User: The target is retinoschisin-like isoform X2 from the coral Acropora digitifera, possibly just one domain.

Target: MPAVNKIKAMAAYLTLGYLLPLMMVHAPCGKCYCPDKCSQPLGLSDGGIRDDQLEETTAFNNDFYSFGAHRARLNLTSWPPGYRANFEKPGTFLSLEIKLGQKKVITGIATQGYGNETIQEWVTSYKLFYEKGGMLTYIKDADGKDQKVFQGNSDPTSIRYHDLPFPVVTSIVDLLPQTWHNNVGLRMELYGCVPGIDRRAVSSSKARLT

Starting minibinder: MADEKIILYDKDGKVVSTIELSPDQIPEISFYPLKSDPGTYKVVVRIYDKDDPDNPQDIQIARNIVRVERVR

Where is the site?

Advisor: It spans target strand residues including Glu55, Glu97, Phe129, Met135, Leu136 and Asp174, plus loop residue Phe93 and helical Phe64. All structures and outcomes here are computer predictions, not measurements. Each variant alters the parent, the best binder so far.

User: Binder Pro33 grazes target Glu55, Val44 packs against target Phe93, and Ala62 against target Met135. Would P33K, V44W and A62F give a stronger or weaker binder?

Advisor: Weaker, by prediction. Trp44 moves to target Thr57 and Ser95, and binder Lys35 loses its salt bridge. The added bulk may disturb the fit.

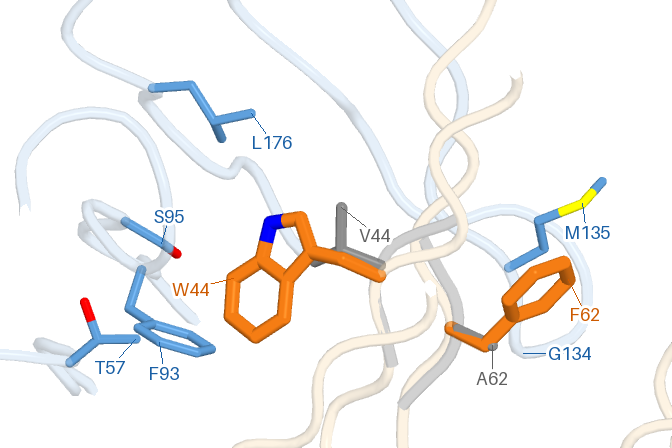
V44W and A62F near target Phe93 and Met135, with old side chains gray, new ones orange and target residues blue. In every panel, a dashed line is a polar contact in that particular model; only those that persist from model to model count as bonds in the text.

User: On binder strand 5, Asp58 brushes target Tyr138, Ile59 meets Phe129, and Ile61 contacts Phe93, Phe129 and Leu136. What is the impact of D58E, I59V and I61Q?

Advisor: Strongly negative, the model suggests. Val59 hardly reaches the target. Gln61 hydrogen-bonds to target Asp174, but its polar amide probably suits this greasy patch poorly.

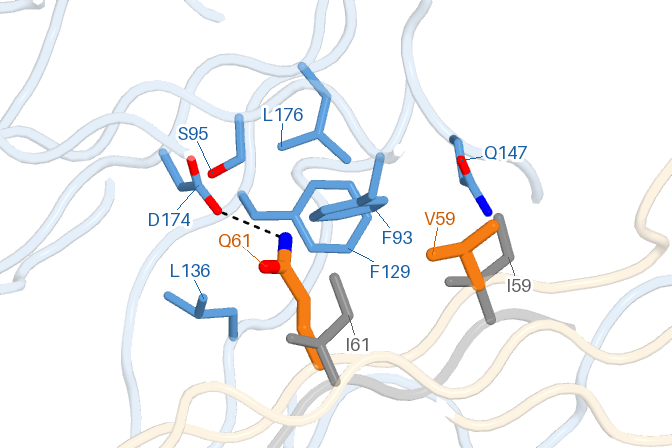
I61Q and I59V near target Phe93, Phe129 and Asp174.

User: Binder loop residue Leu34 grazes target Glu55, while Lys35 salt-bridges Glu56. Good or bad: L34V, K35M and D58N?

Advisor: Bad, as modelled. Met35 touches target Phe64 but loses the salt bridge and hydrogen bond to Glu56, suggesting that charge helps here.

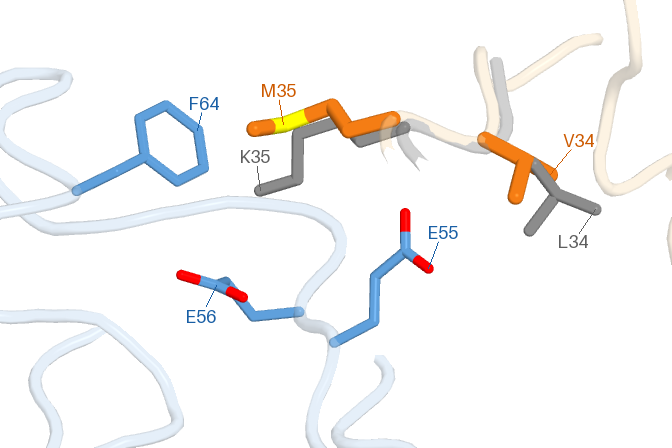
K35M and L34V near target Glu55, Glu56 and Phe64.

User: Binder Tyr32, on strand 3, shares target Phe93 with Val44 and Ile61. Which way do Y32N, V44T and I61A push binding?

Advisor: Sharply downward, in the prediction. Asn32 and Ala61 both lose target Phe93. Ala61 keeps its backbone hydrogen bond to target Leu136, so lost hydrophobic cover is a likely cause.

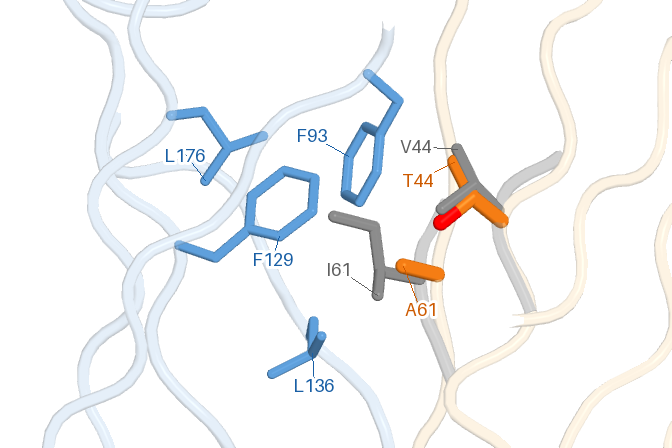
I61A and V44T near target Phe93 and Leu136.

User: On strand 5, binder Gln60 skims target Met135 and Arg63 salt-bridges Glu97. Stronger or weaker with Y32L, Q60R and R63H?

Advisor: Predicted weaker. Leu32 retains target Phe93, while His63 hydrogen-bonds to Glu97 but loses Leu136 and Ile172. No single replacement can be blamed.

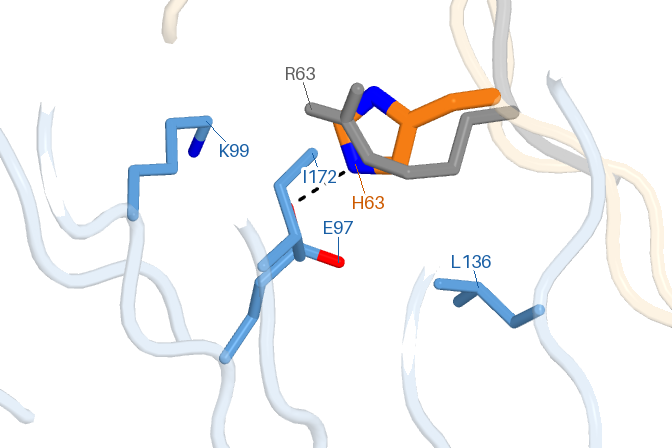
R63H near target Glu97 and Leu136.

User: Binder Gln57 has no steady contact, unlike Ile61 and Arg63. How would you describe the impact of Q57F, I61K and R63K?

Advisor: Very negative, most likely: the model finds no reliable binding arrangement. Burying Lys61's charge among hydrophobic target residues is a plausible cost.

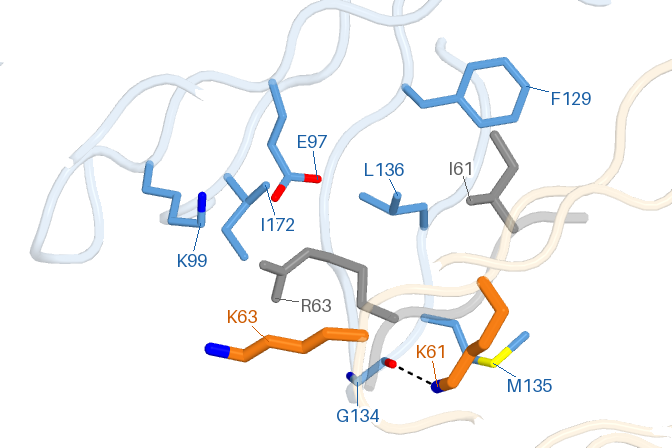
I61K and R63K near target Phe129, Leu136 and Glu97.

User: Is Q60K alone, at that light contact with target Met135, good or bad?

Advisor: Good, by prediction, and it becomes the parent. Lys60 still only skims target Met135, so the contacts don't explain the gain.

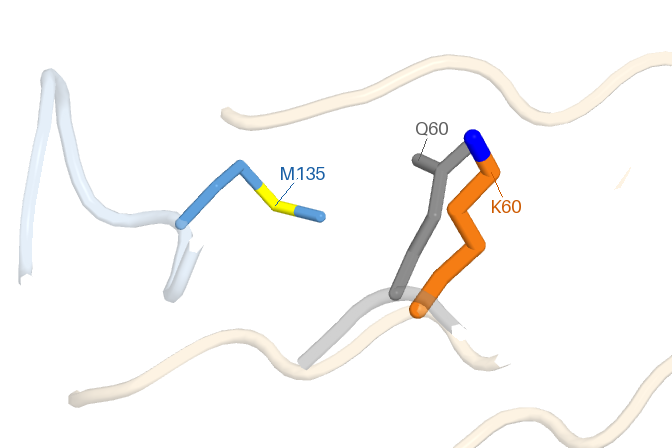
Q60K beside target Met135.

User: Binder Tyr32 rests on target Phe93, Lys35 pairs with Glu56, and Arg63 with Glu97. Which direction for Y32F, K35R and R63N?

Advisor: Upward, as computed, and all three are carried forward. Phe32 keeps its contact, and Arg35 keeps the salt bridge while reaching target Phe64. Asn63 hydrogen-bonds to target Glu97 and removes a positive charge near Lys99, possibly easing repulsion.

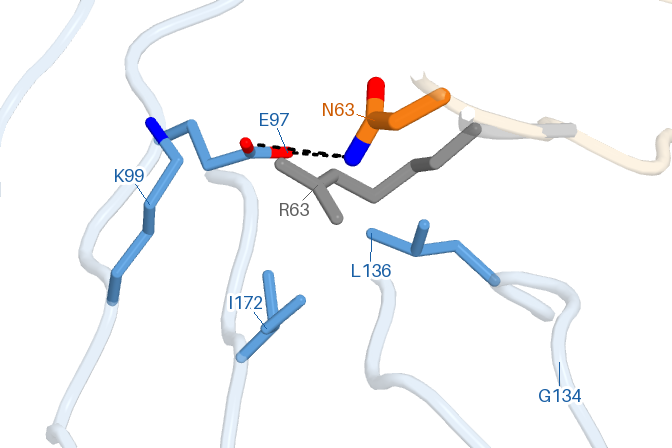
R63N near target Glu97 and Lys99.

User: Binder Leu8, on strand 1, now touches target Met135. Lys42, on strand 4, salt-bridges target Glu97 and Asp174. Stronger or weaker with L8W, K42Y and I59H?

Advisor: Predicted much weaker, with no dependable placement. Tyrosine cannot balance those two acids, which may be why.

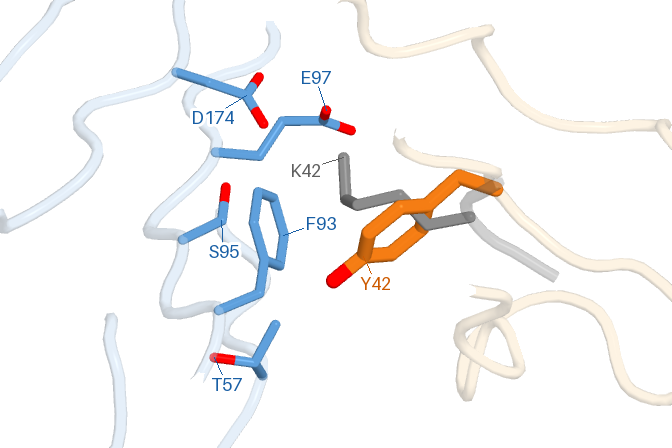
K42Y near target Glu97 and Asp174.

User: What is the impact of I59Q alone, where isoleucine contacts target Phe129?

Advisor: Negligible, the model suggests, so the parent stays. Gln59 leans on target Phe93 instead, perhaps trading one contact for another.

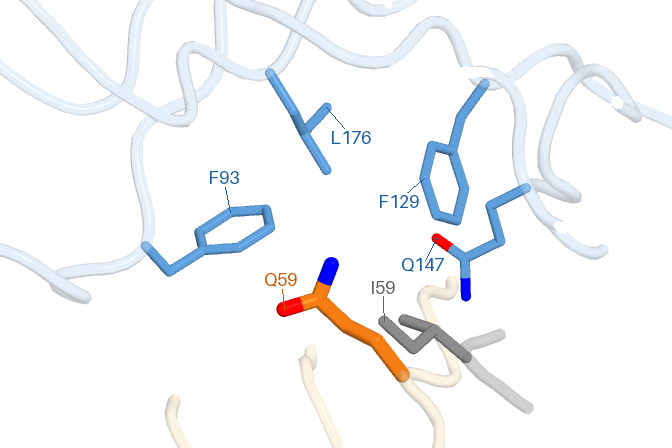
I59Q near target Phe93 and Phe129.

User: Binder Phe32 covers target Phe93, strand 4's Arg46 grazes it, and Asp58 brushes Tyr138. Good or bad: F32Q, R46E and D58E?

Advisor: Very bad, by prediction, and no trustworthy complex emerges. Losing hydrophobic cover or adding negative charge could be responsible.

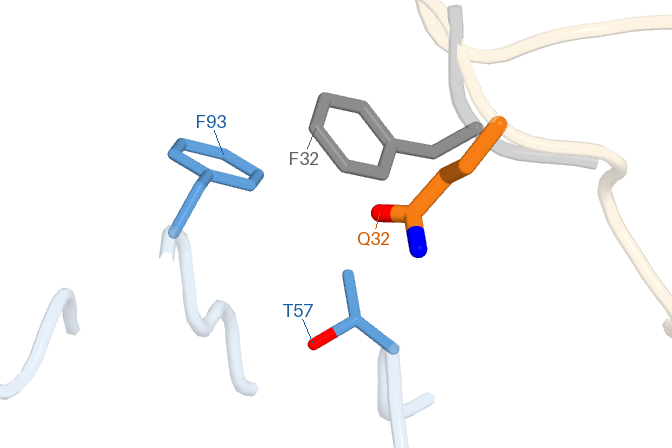
F32Q near target Thr57 and Phe93, with the variant laid onto the parent's pose.

User: Binder Arg35 and Lys42 hold salt bridges, while loop residue Pro56 has no steady contact. Where do R35Y, K42S and P56I push binding?

Advisor: Far downward, as modelled. The binder shifts, and although Ile56's backbone bonds to target Gln147, Tyr35 and Ser42 lose steady contact. The missing salt bridges probably matter.

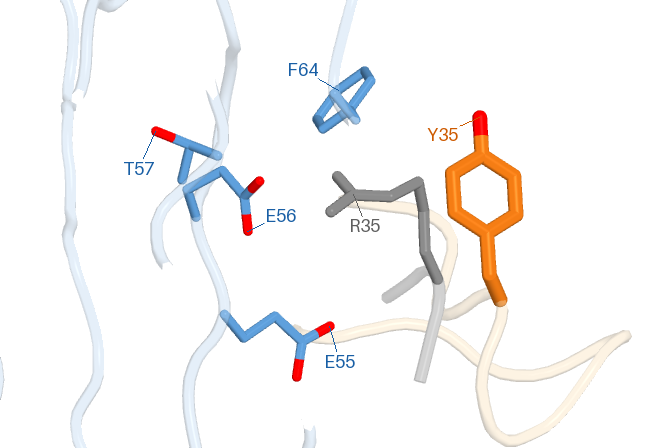
R35Y near target Glu55, Glu56 and Phe64.

User: Binder Ile19, on strand 2, grazes target Met135. With I19L, plus K42L at the acid pair and I59L at target Phe129, stronger or weaker?

Advisor: Much weaker, in the prediction. Leu42 keeps target Phe93 but forms no salt bridges, a likely cost, and Leu59 only brushes Phe129.

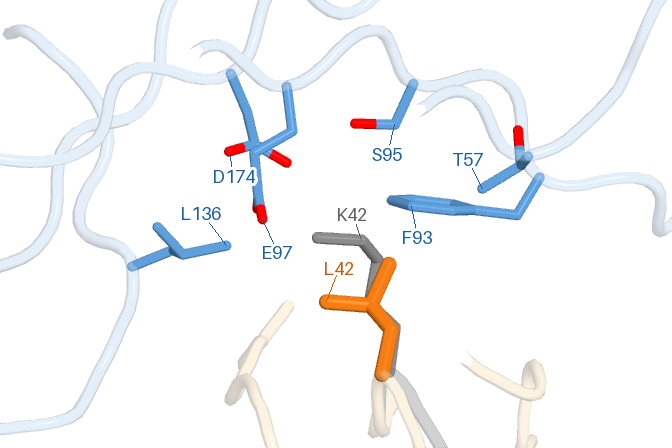
K42L near target Phe93, Glu97 and Asp174.

User: Binder Leu8 meets target Met135, Phe32 meets Phe93, and Ile59 meets Phe129. What is the impact of L8F, F32L and I59M?

Advisor: Positive, by prediction, making this the parent. Phe8 and Leu32 keep those partners, Met59 spans target Phe93 and Phe129, and binder Lys60 gains a hydrogen bond to target Thr137. Methionine's flexible reach may help, though its share is unknown.

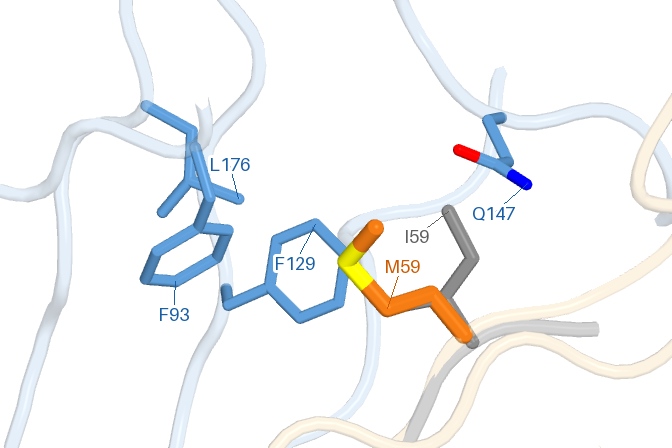
I59M near target Phe93 and Phe129.

User: Binder Lys42 holds the acids, Asp58 brushes target Tyr138, and Ile61 fills the hydrophobic patch. Good or bad: K42I, D58L and I61W?

Advisor: Very bad, as computed. Leu58 gains packing, but the salt bridges at 42 vanish. Trp61, perhaps too large, moves to target Met135 and loses the backbone bond to Leu136.

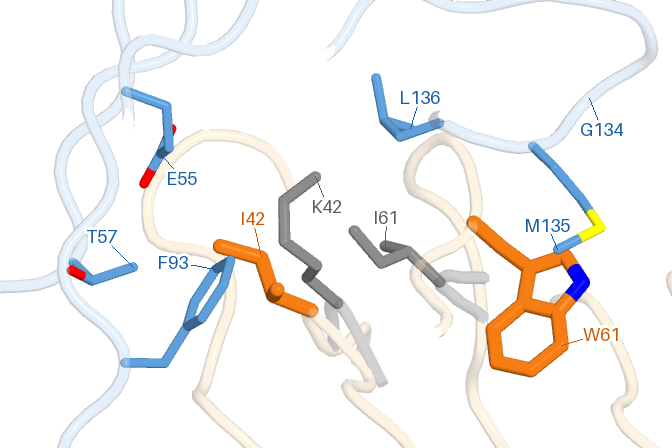
I61W and K42I near target Phe93, Met135 and Leu136, with the old binder laid onto the new pose.

User: Binder Lys42 and Val44 touch target Phe93, and Lys60 bonds to Thr137. Which direction for K42L, V44I and K60R?

Advisor: Steeply downward, the model suggests, with no convincing docked structure. The other replacements are conservative, so suspicion falls on losing Lys42.

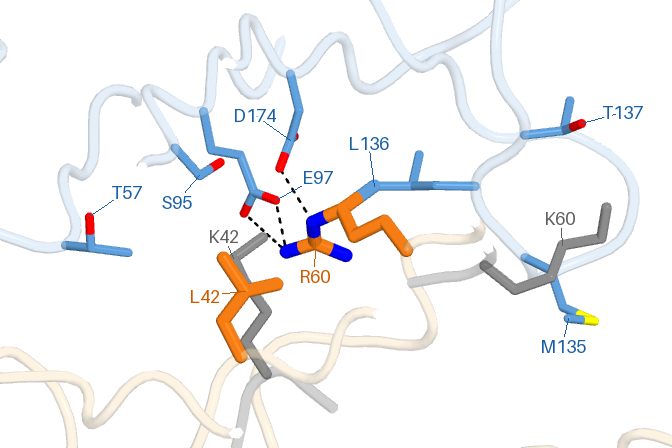
K60R and K42L near target Thr137, Glu97 and Asp174.

User: Binder Ser17, on strand 2, contacts target Met135, Leu32 covers Phe93, and Arg35 pairs with Glu56. Stronger or weaker with S17K, L32M and R35Y?

Advisor: Predicted much weaker. Lys17 and Met32 keep their partners, but Tyr35 loses target Glu56, again pointing to charge.

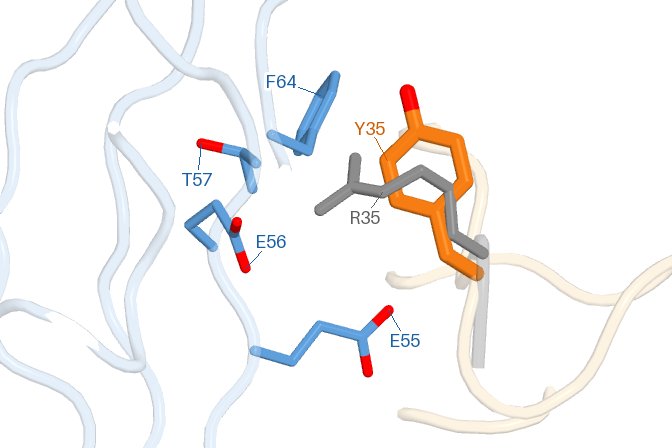
R35Y near target Glu56 and Phe64.

User: Binder Phe8 rests on target Met135, Leu34 grazes Glu55, and Arg46 skims Gly91 and Phe93. What is the impact of F8L, L34A and R46E?

Advisor: Strongly negative, as modelled. The binder shifts, Leu8 scarcely reaches target Met135, and Glu46 loses contact. Both variants carrying R46E fare badly, hinting that an acid is unwelcome there.

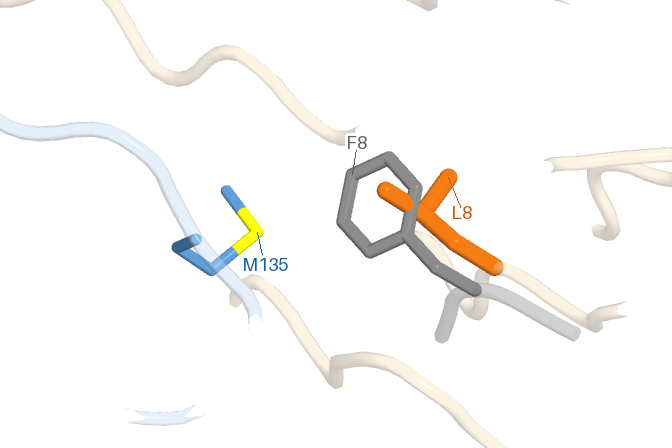
F8L beside target Met135.

User: Which design comes out best, and what does this target want?

Advisor: The design with L8F, Y32L, K35R, I59M, Q60K and R63N is predicted to bind far better than the start.

Final sequence: MADEKIIFYDKDGKVVSTIELSPDQIPEISFLPLRSDPGTYKVVVRIYDKDDPDNPQDMKIANNIVRVERVR

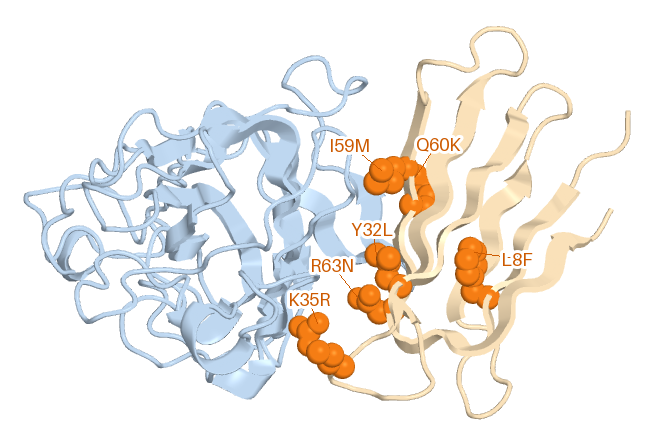
The final complex, with target pale blue, binder pale orange and side chains changed from the start as orange spheres.

The predictions favor positive charge at binder positions 35 and 42, facing target Glu56 and the Glu97–Asp174 pair. They favor hydrophobic Leu32, Val44, Met59 and Ile61 over target Phe93 and Phe129, with Ile61's backbone bonded to target Leu136. Binder Phe8 covers target Met135, Lys60 reaches Thr137, and neutral Asn63 bonds to Glu97.

Avoid uncharged residues at binder positions 35 and 42, glutamate at 46, small or polar residues at 32, and polar, tiny or bulky ones at 61. Only Q60K and I59Q appear alone, so the other preferences are inferred from combined replacements.